A binder for this site must bury greasy side chains while accommodating the charged ones beside them. The target, a ribosomal protein eL8/eL30/eS12/Gadd45 domain-containing protein, presents leucines, an alanine, a proline and a tyrosine, bordered by lysines and an arginine. Every structure and binding effect described here is computed, not measured.

Target sequence: MNLQNLGLLKKAGKIIVGRKAIKYKKKKIKLIILARDLSYRSRRDIQLFAEKNGIDIIIGPTMSEIGEALGSRPVGIIGVCGPYHSLILRK

Starting binder, a 92-residue minibinder: SRRAEALRRFLERLEAARRKYQGVSRGTGDPRELLVDLFDITDKAAKDPERGDRFVRRLFDLYLRWDGDSARFARELLAAVAREIEAARREQ

Folding the sequences together gives this model.
């Protein structure tokens, strides 16, 4: 996973931060990244949401590391708009 | 038609971006700003999914190959913009 590309995508408006915004903008989102240290309850809730909406999930680094990559406070849940999620998954 | 209008706006925004970022190829700016603008232009103005997807994939390819030479990367981005402008003009 290329954390350096999160900053670029955030600047480009392709990163959606937080549960509420993700649910609101679900049609744009192709990938959800969950922080490694996200609580069990939050993780399960988002997994059920993603499954219902056909959205892929990966486990990222800690909330602090995601926040640092975005230039923000710690963040537990982010969505990535398609097709820009390919820059995160990188091949 | 809505597609023709979208193509016209796509072309106009690409031309504007080319003018705005002329100096970046000489190292006077950050080519990532140009790239970010091109993503936005494609999302908002390229209503043909095939055209938008093709151009974005071209931009991804250029970005992923970037070796740190900002002036060359900017020139490659601007060359891709120029090619897309010509393609859009032929379709008008």
């Amino acid at each position: 996973m290329n954390l350096q590309n999160l900053g670029l995508l955030k600047k480009a408006g392709k990163i959606i931060v937080g549960r509420k915004a993700i649910k609101y903008k679900k049609k744009k989102i192709k990938l959800i990244i969950l922080a490694r240290d996200l609580s069990y309850r939050s993780r399960r809730d988002i997994q059920l949401f993603a499954e219902k909406n056909g959205i892929d999930i990966i486990i990222g680094p800690t909330m602090s590391e995601i926040g640092e990559a975005l230039g923000s406070r710690p963040v537990g849940i982010i969505g990535v708009c398609g097709p820009y999620h390919s820059l995160i998954l990188r091949k | 038609s809505r597609r023709a209008e979208a193509l016209r706006r796509f072309l106009e925004r690409l031309e504007a971006a080319r003018r705005k970022y002329q100096g970046v190829s000489r190292g006077t700016g950050d080519p990532r700003e140009l790239l970010v603008d091109l993503f936005d232009i494609t999302d908002k103005a390229a209503k043909d999914p095939e055209r938008g997807d093709r151009f974005v994939r071209r931009l991804f390819d250029l970005y992923l190959r970037w070796d740190g030479d900002s002036a060359r990367f900017a020139r490659e981005l601007l060359a891709a913009v120029a090619r897309e402008i010509e393609a859009a003009r032929r379709e008008q």

Substitutions are always in the binder, which meets the target through its second and third helices. Each trial is compared with the parent sequence, the best design up to that point.

In helix 2, E33 forms a salt bridge with target K11, and L35 rests against target L8. Does E33→M/L35→I reduce binding? Yes, the prediction is a large reduction, with no reliable bound arrangement. Methionine cannot pair with lysine, and isoleucine's branching may fit L8 less well, but either could be responsible.

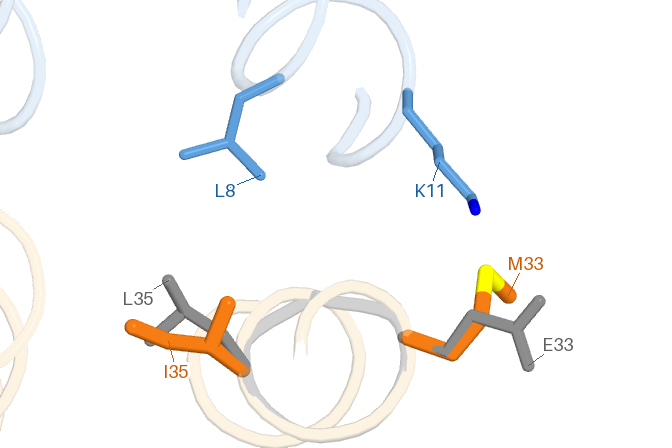
E33→M/L35→I overlaid on the parent's pose near target L8 and K11, with old side chains gray, new ones orange and target residues blue. Only one of the repeated predictions is pictured each time, with dashes for its possible hydrogen bonds; the discussion ignores those that don't recur across predictions.

T42 has no steady target contact, while Y63 hydrogen-bonds to target N5 and lies against L8. What happens to affinity with T42→V/Y63→V? Predicted affinity rises, and this becomes the parent sequence. V42 only grazes target Y84, and V63 meets L87. A compact nonpolar contact may suit this surface better than the tyrosine did, although the two substitutions are not separated.

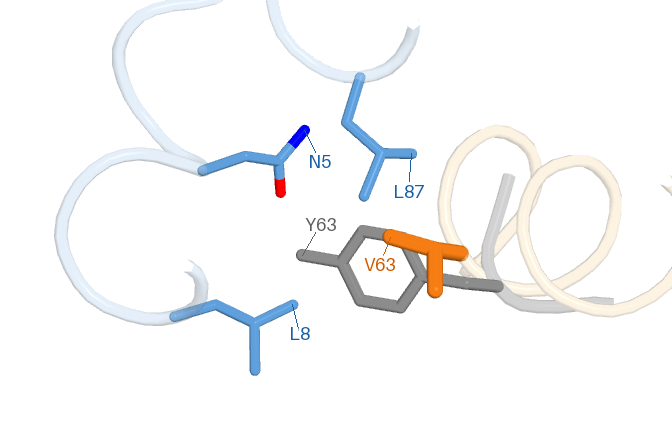
Y63→V with target N5, L8 and L87.

F39 touches target Y84 and L87, with a backbone hydrogen bond to Y84, and F60 covers P83, Y84, S86 and L87. Is F39→W/F60→M worth synthesizing for tighter binding? No, it is predicted to bind worse. W39 extends to target L8, L9 and A12, while M60 loses S86. Binder E33 and V56 gain contacts, but D43 stops packing against Y84 and D61 loses a salt bridge to target R90. These mixed changes give no clear explanation.

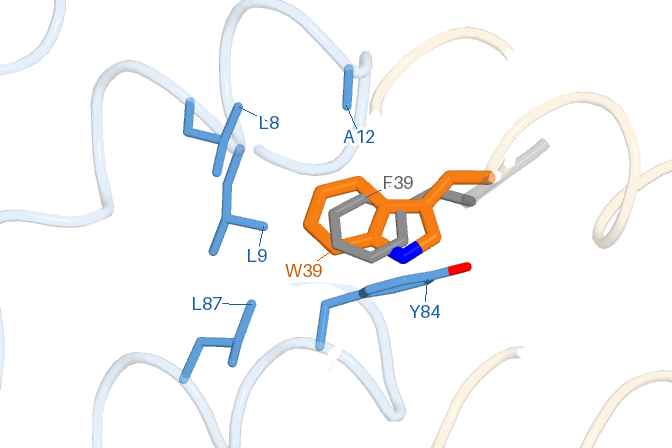
F39→W with target L8, L9, A12, Y84 and L87.

D43 pairs with target K14 and both hydrogen-bonds to and leans on Y84; L64 touches L87 and R90. Does D43→N/L64→V weaken binding? Yes, severely in the model, which finds no dependable complex. Asparagine has aspartate's shape without its charge, and valine may be too short to replace leucine.

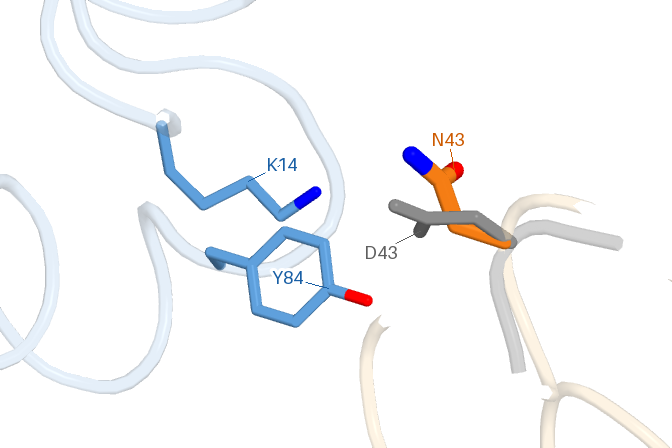
D43→N overlaid on the parent's pose, with target K14 and Y84.

How does affinity respond to D43→G/F60→A, which replaces the partner of target K14 and the ring covering P83, Y84, S86 and L87? Computed affinity falls sharply, and the placement becomes uncertain. Losing both a charge pair and a broad nonpolar contact probably leaves too little to hold on with.

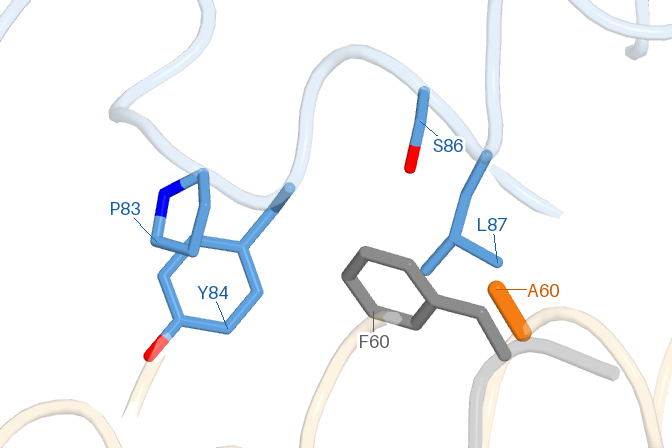
F60→A with target P83, Y84, S86 and L87.

F39 sits against target Y84 and L87, and V56 against P83. Is F39→W/V56→N worth making? Yes, it is predicted to bind far better and becomes the parent sequence. W39 spans target L8, L9, A12, Y84 and L87, and N56 hydrogen-bonds to Y84. Binder R32 gains contact with L8, while D43 lets go of Y84 and D61 of R90. The large indole plausibly joins two nonpolar patches. Since it also appeared in the weaker F39→W/F60→M, its value seems to depend on the residues around it.

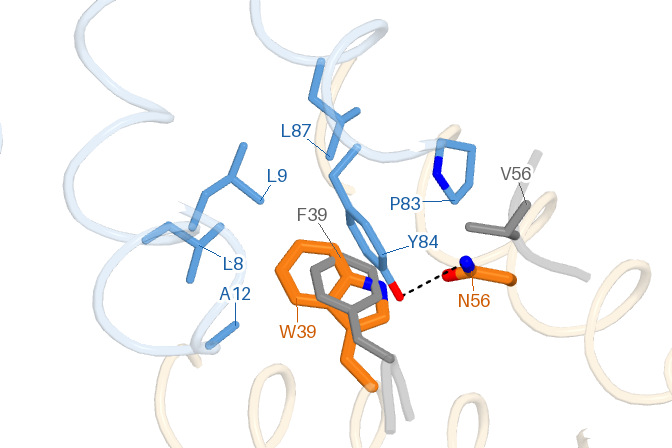
F39→W/V56→N with target L8, L9, A12, P83, Y84 and L87.

R32 now lies along target L8, and D43 retains its salt bridge to K14. Does R32→L/D43→N reduce binding? Yes, the modelled loss is large, and no convincing pose emerges. Leucine could in principle supply arginine's nonpolar contact, so the missing charge at 43 is a suspect, though an unproven one.

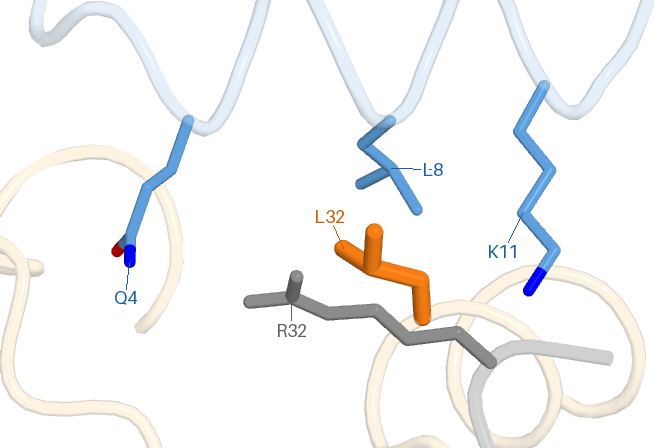
R32→L with target Q4, L8 and K11.

What happens to affinity when D43→Y/L64→F places rings where the parent pairs with target K14 and touches L87 and R90? It is predicted to drop steeply, leaving the bound geometry unresolved. Tyrosine cannot form the salt bridge, and the added bulk might also be hard to fit.

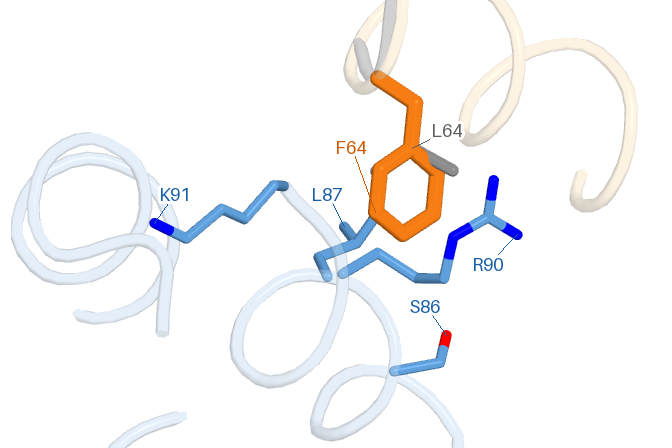
L64→F overlaid on the parent's pose, with target S86, L87, R90 and K91.

D30, in a loop, only brushes target K11, while L64 contacts L87 and R90. Does D30→E/L64→Y merit synthesis? Probably not; predicted binding is about the same, and the parent stays. E30 makes no lasting contact. Y64 keeps both partners and adds a hydrogen bond to target S86. Position 64 apparently has room for a ring, which points toward D43→Y as the problem in the previous trial.

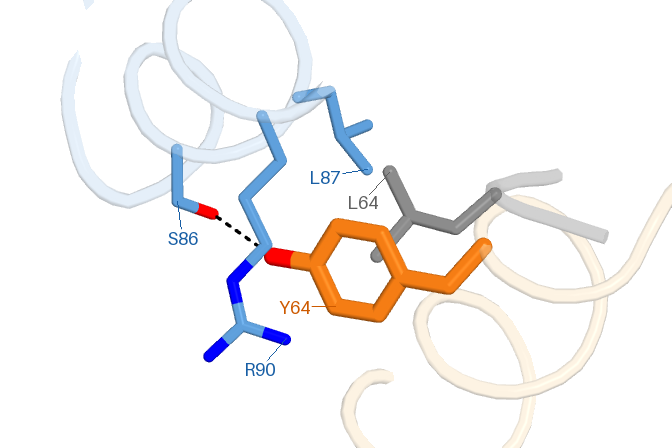
L64→Y with target S86, L87 and R90.

V36 nestles against target K11 and A12, and F60 against P83, Y84 and L87. Does V36→Q/F60→I reduce binding? Yes, greatly, according to the prediction, and the binder has no well-defined position. Glutamine brings a longer, polar side chain to a close nonpolar contact, while isoleucine may have the wrong shape for its patch.

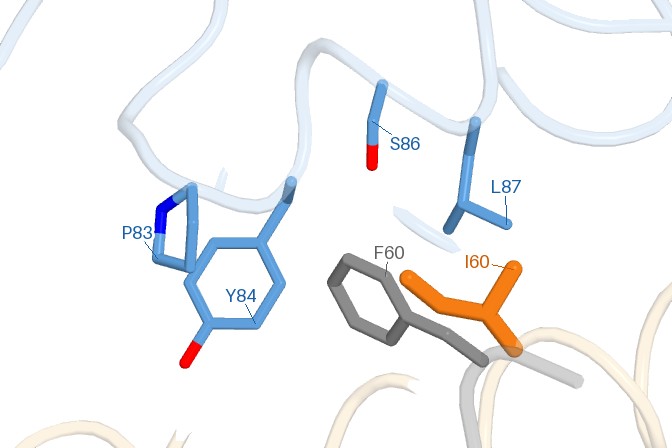
F60→I with target P83, Y84, S86 and L87.

W39 reaches from target L8, L9 and A12 to Y84 and L87, and D43 pairs with K14. Where does affinity go with W39→A/D43→V? Far down in the calculation, with no trustworthy complex. Alanine likely leaves a cavity where the indole sat, and valine offers the lysine no countercharge.

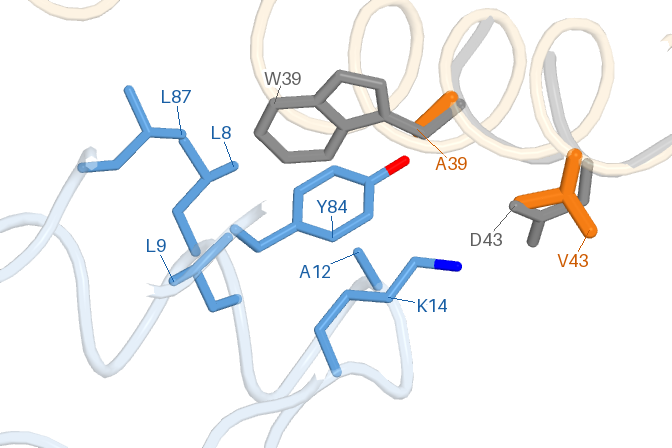
W39→A/D43→V overlaid on the parent's pose, with target L8, L9, A12, K14, Y84 and L87.

Is D43→E/F60→L worth synthesizing, given that it alters the salt bridge to target K14 and the contact with P83, Y84 and L87? Probably not; computed binding looks unchanged, so it is not carried forward. E43 still pairs with K14, L60 keeps all three partners, and binder N56 settles against Y84. This suggests that charge matters more than length at 43, and that 60 need not be aromatic.

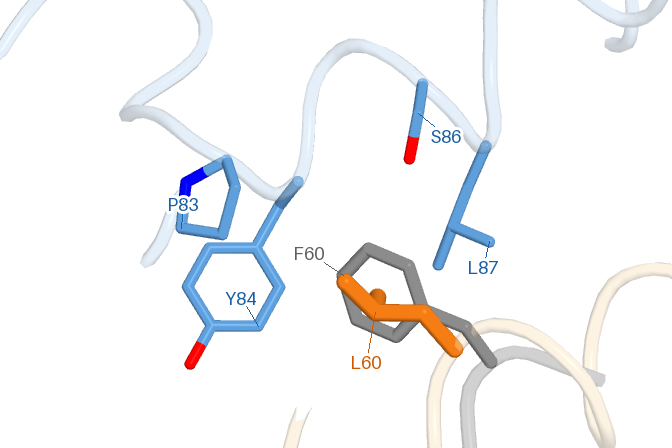
F60→L with target P83, Y84, S86 and L87.

V36 touches target K11 and A12, and V63 touches L87. Does V36→A/V63→T weaken binding? Yes, predicted binding is much weaker and the pose doubtful. Alanine removes two methyl groups, and threonine trades one for a hydroxyl. These small changes both cost nonpolar surface, which may explain the result.

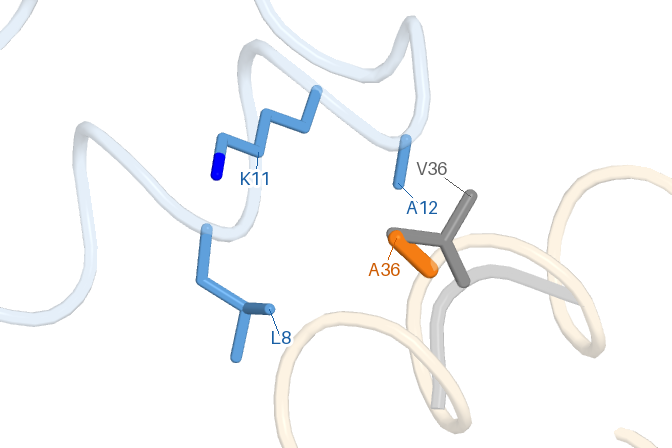
V36→A with target L8, K11 and A12.

V36 and W39 share target A12, with V36 also meeting K11 and W39 meeting L8, L9, Y84 and L87. What does V36→G/W39→L do to affinity? Modelled affinity falls a long way, and no credible arrangement remains. Shrinking side chains on successive turns probably hollows out the interface, and glycine may also loosen the helix.

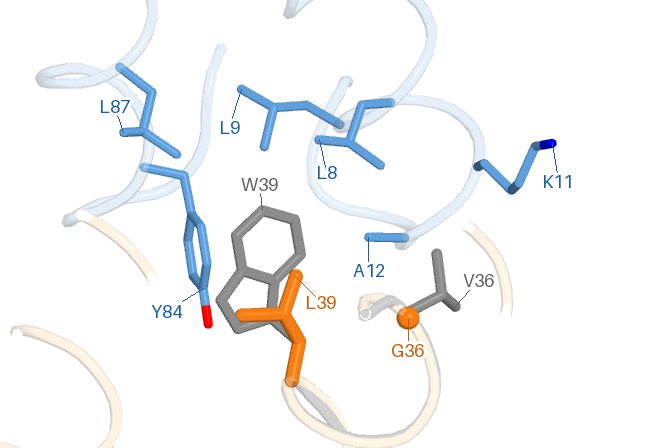
V36→G/W39→L overlaid on the parent's pose, with target L8, L9, K11, A12, Y84 and L87.

V42 skims target Y84, and N56 hydrogen-bonds to it. Is V42→S/N56→M a good candidate for tighter binding? No, it is expected to bind far worse. S42 still skims Y84, M56 lies against P83 and Y84, and binder D43 regains its hydrogen bond to Y84. The tyrosine may be better served by asparagine, or serine may weaken the binder's own packing; the contacts alone do not explain so large a loss.

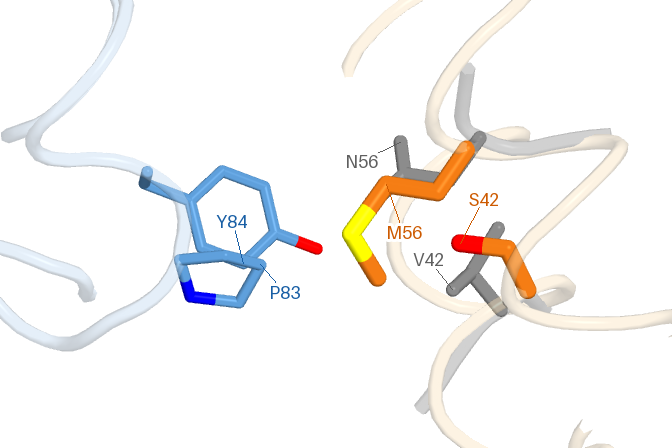
V42→S/N56→M with target P83 and Y84.

R32 rests on target L8, and V36 on K11 and A12. Does R32→L/V36→Q reduce binding? Yes, the computed reduction is large, with no settled pose. Glutamine may again be too long and polar beside A12, but both substitutions have only been tried in pairs, so neither can be singled out.

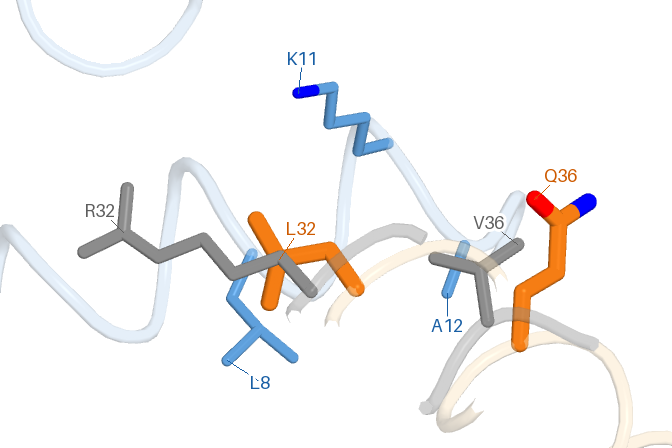
R32→L/V36→Q with target L8, K11 and A12.

W39 and F60 both touch target Y84 and L87, with W39 also reaching L8, L9 and A12, and F60 reaching P83. What happens to affinity with W39→L/F60→R? Predicted affinity plunges, and the model cannot place the binder reliably. Leucine covers less than tryptophan, and arginine probably puts an unwelcome positive charge on a nonpolar patch near target R90.

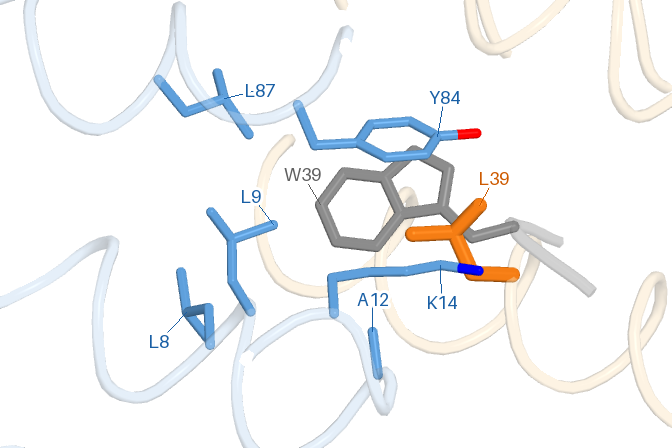
W39→L with target L8, L9, A12, K14, Y84 and L87.

In the current parent, E33 has no steady target contact, and F60 covers target P83, Y84 and L87. Is E33→D/F60→L worth synthesizing? Yes, it is predicted to bind better and becomes the parent sequence. D33 forms a salt bridge with target K11, L60 keeps the same partners, and binder N56 adds packing against Y84. Because F60→L brought no gain alongside D43→E, the shorter acid at 33 may be what helps, although it is not tested alone.

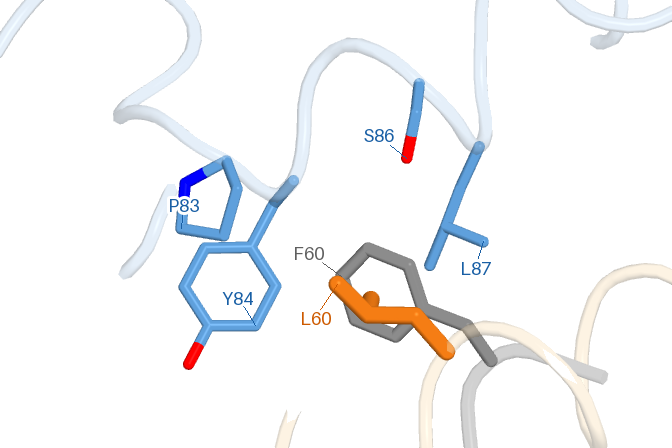
F60→L with target P83, Y84, S86 and L87.

W39 spans target L8, L9, A12, Y84 and L87, and L60 touches P83, Y84 and L87. Does W39→Y/L60→Q reduce binding? Yes, heavily in the prediction. Y39 retains only Y84. Q60 hydrogen-bonds to target S86 and touches L87, but gives up P83 and Y84. The new polar bond apparently cannot repay so much lost nonpolar contact.

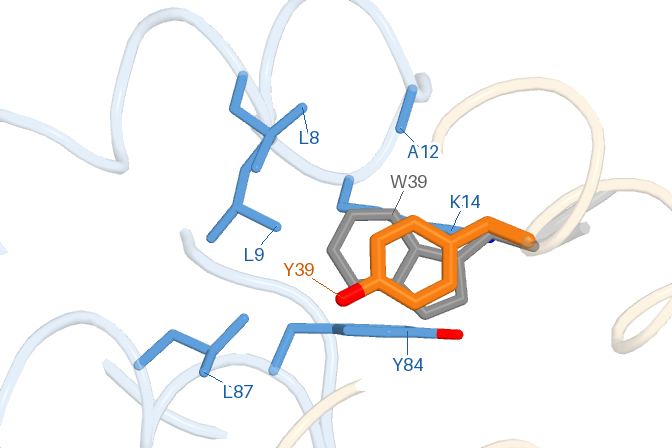
W39→Y with target L8, L9, A12, K14, Y84 and L87.

The best design overall carries E33→D/F39→W/T42→V/V56→N/F60→L/Y63→V. It is predicted to bind far better than the starting binder, and its interface is modelled with confidence.

Final sequence: SRRAEALRRFLERLEAARRKYQGVSRGTGDPRDLLVDLWDIVDKAAKDPERGDRFNRRLLDLVLRWDGDSARFARELLAAVAREIEAARREQ

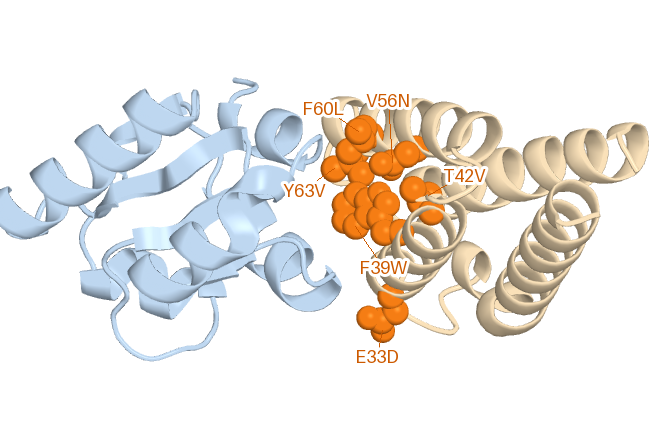
The final complex, with the target pale blue, the binder pale orange and side chains that differ from the start shown as orange spheres.

The predictions favor a binder with a closely fitted nonpolar center. Tryptophan at 39 links target L8, L9 and A12 to Y84 and L87. Valine suits 36, against K11 and A12, and 63, against L87. Leucine or phenylalanine at 60 covers P83, Y84 and L87, while leucine or tyrosine at 64 meets L87 and R90. Binder R32 and L35 complete the cover over L8.

Around that center, the predictions favor aspartate at 33 for target K11, either acid at 43 for K14, and asparagine at 56 to hydrogen-bond with Y84. They argue against removing the charge at 43, shrinking 36 or 39, and placing polar side chains at 36, 60 or 63, though each of these preferences is inferred from paired substitutions.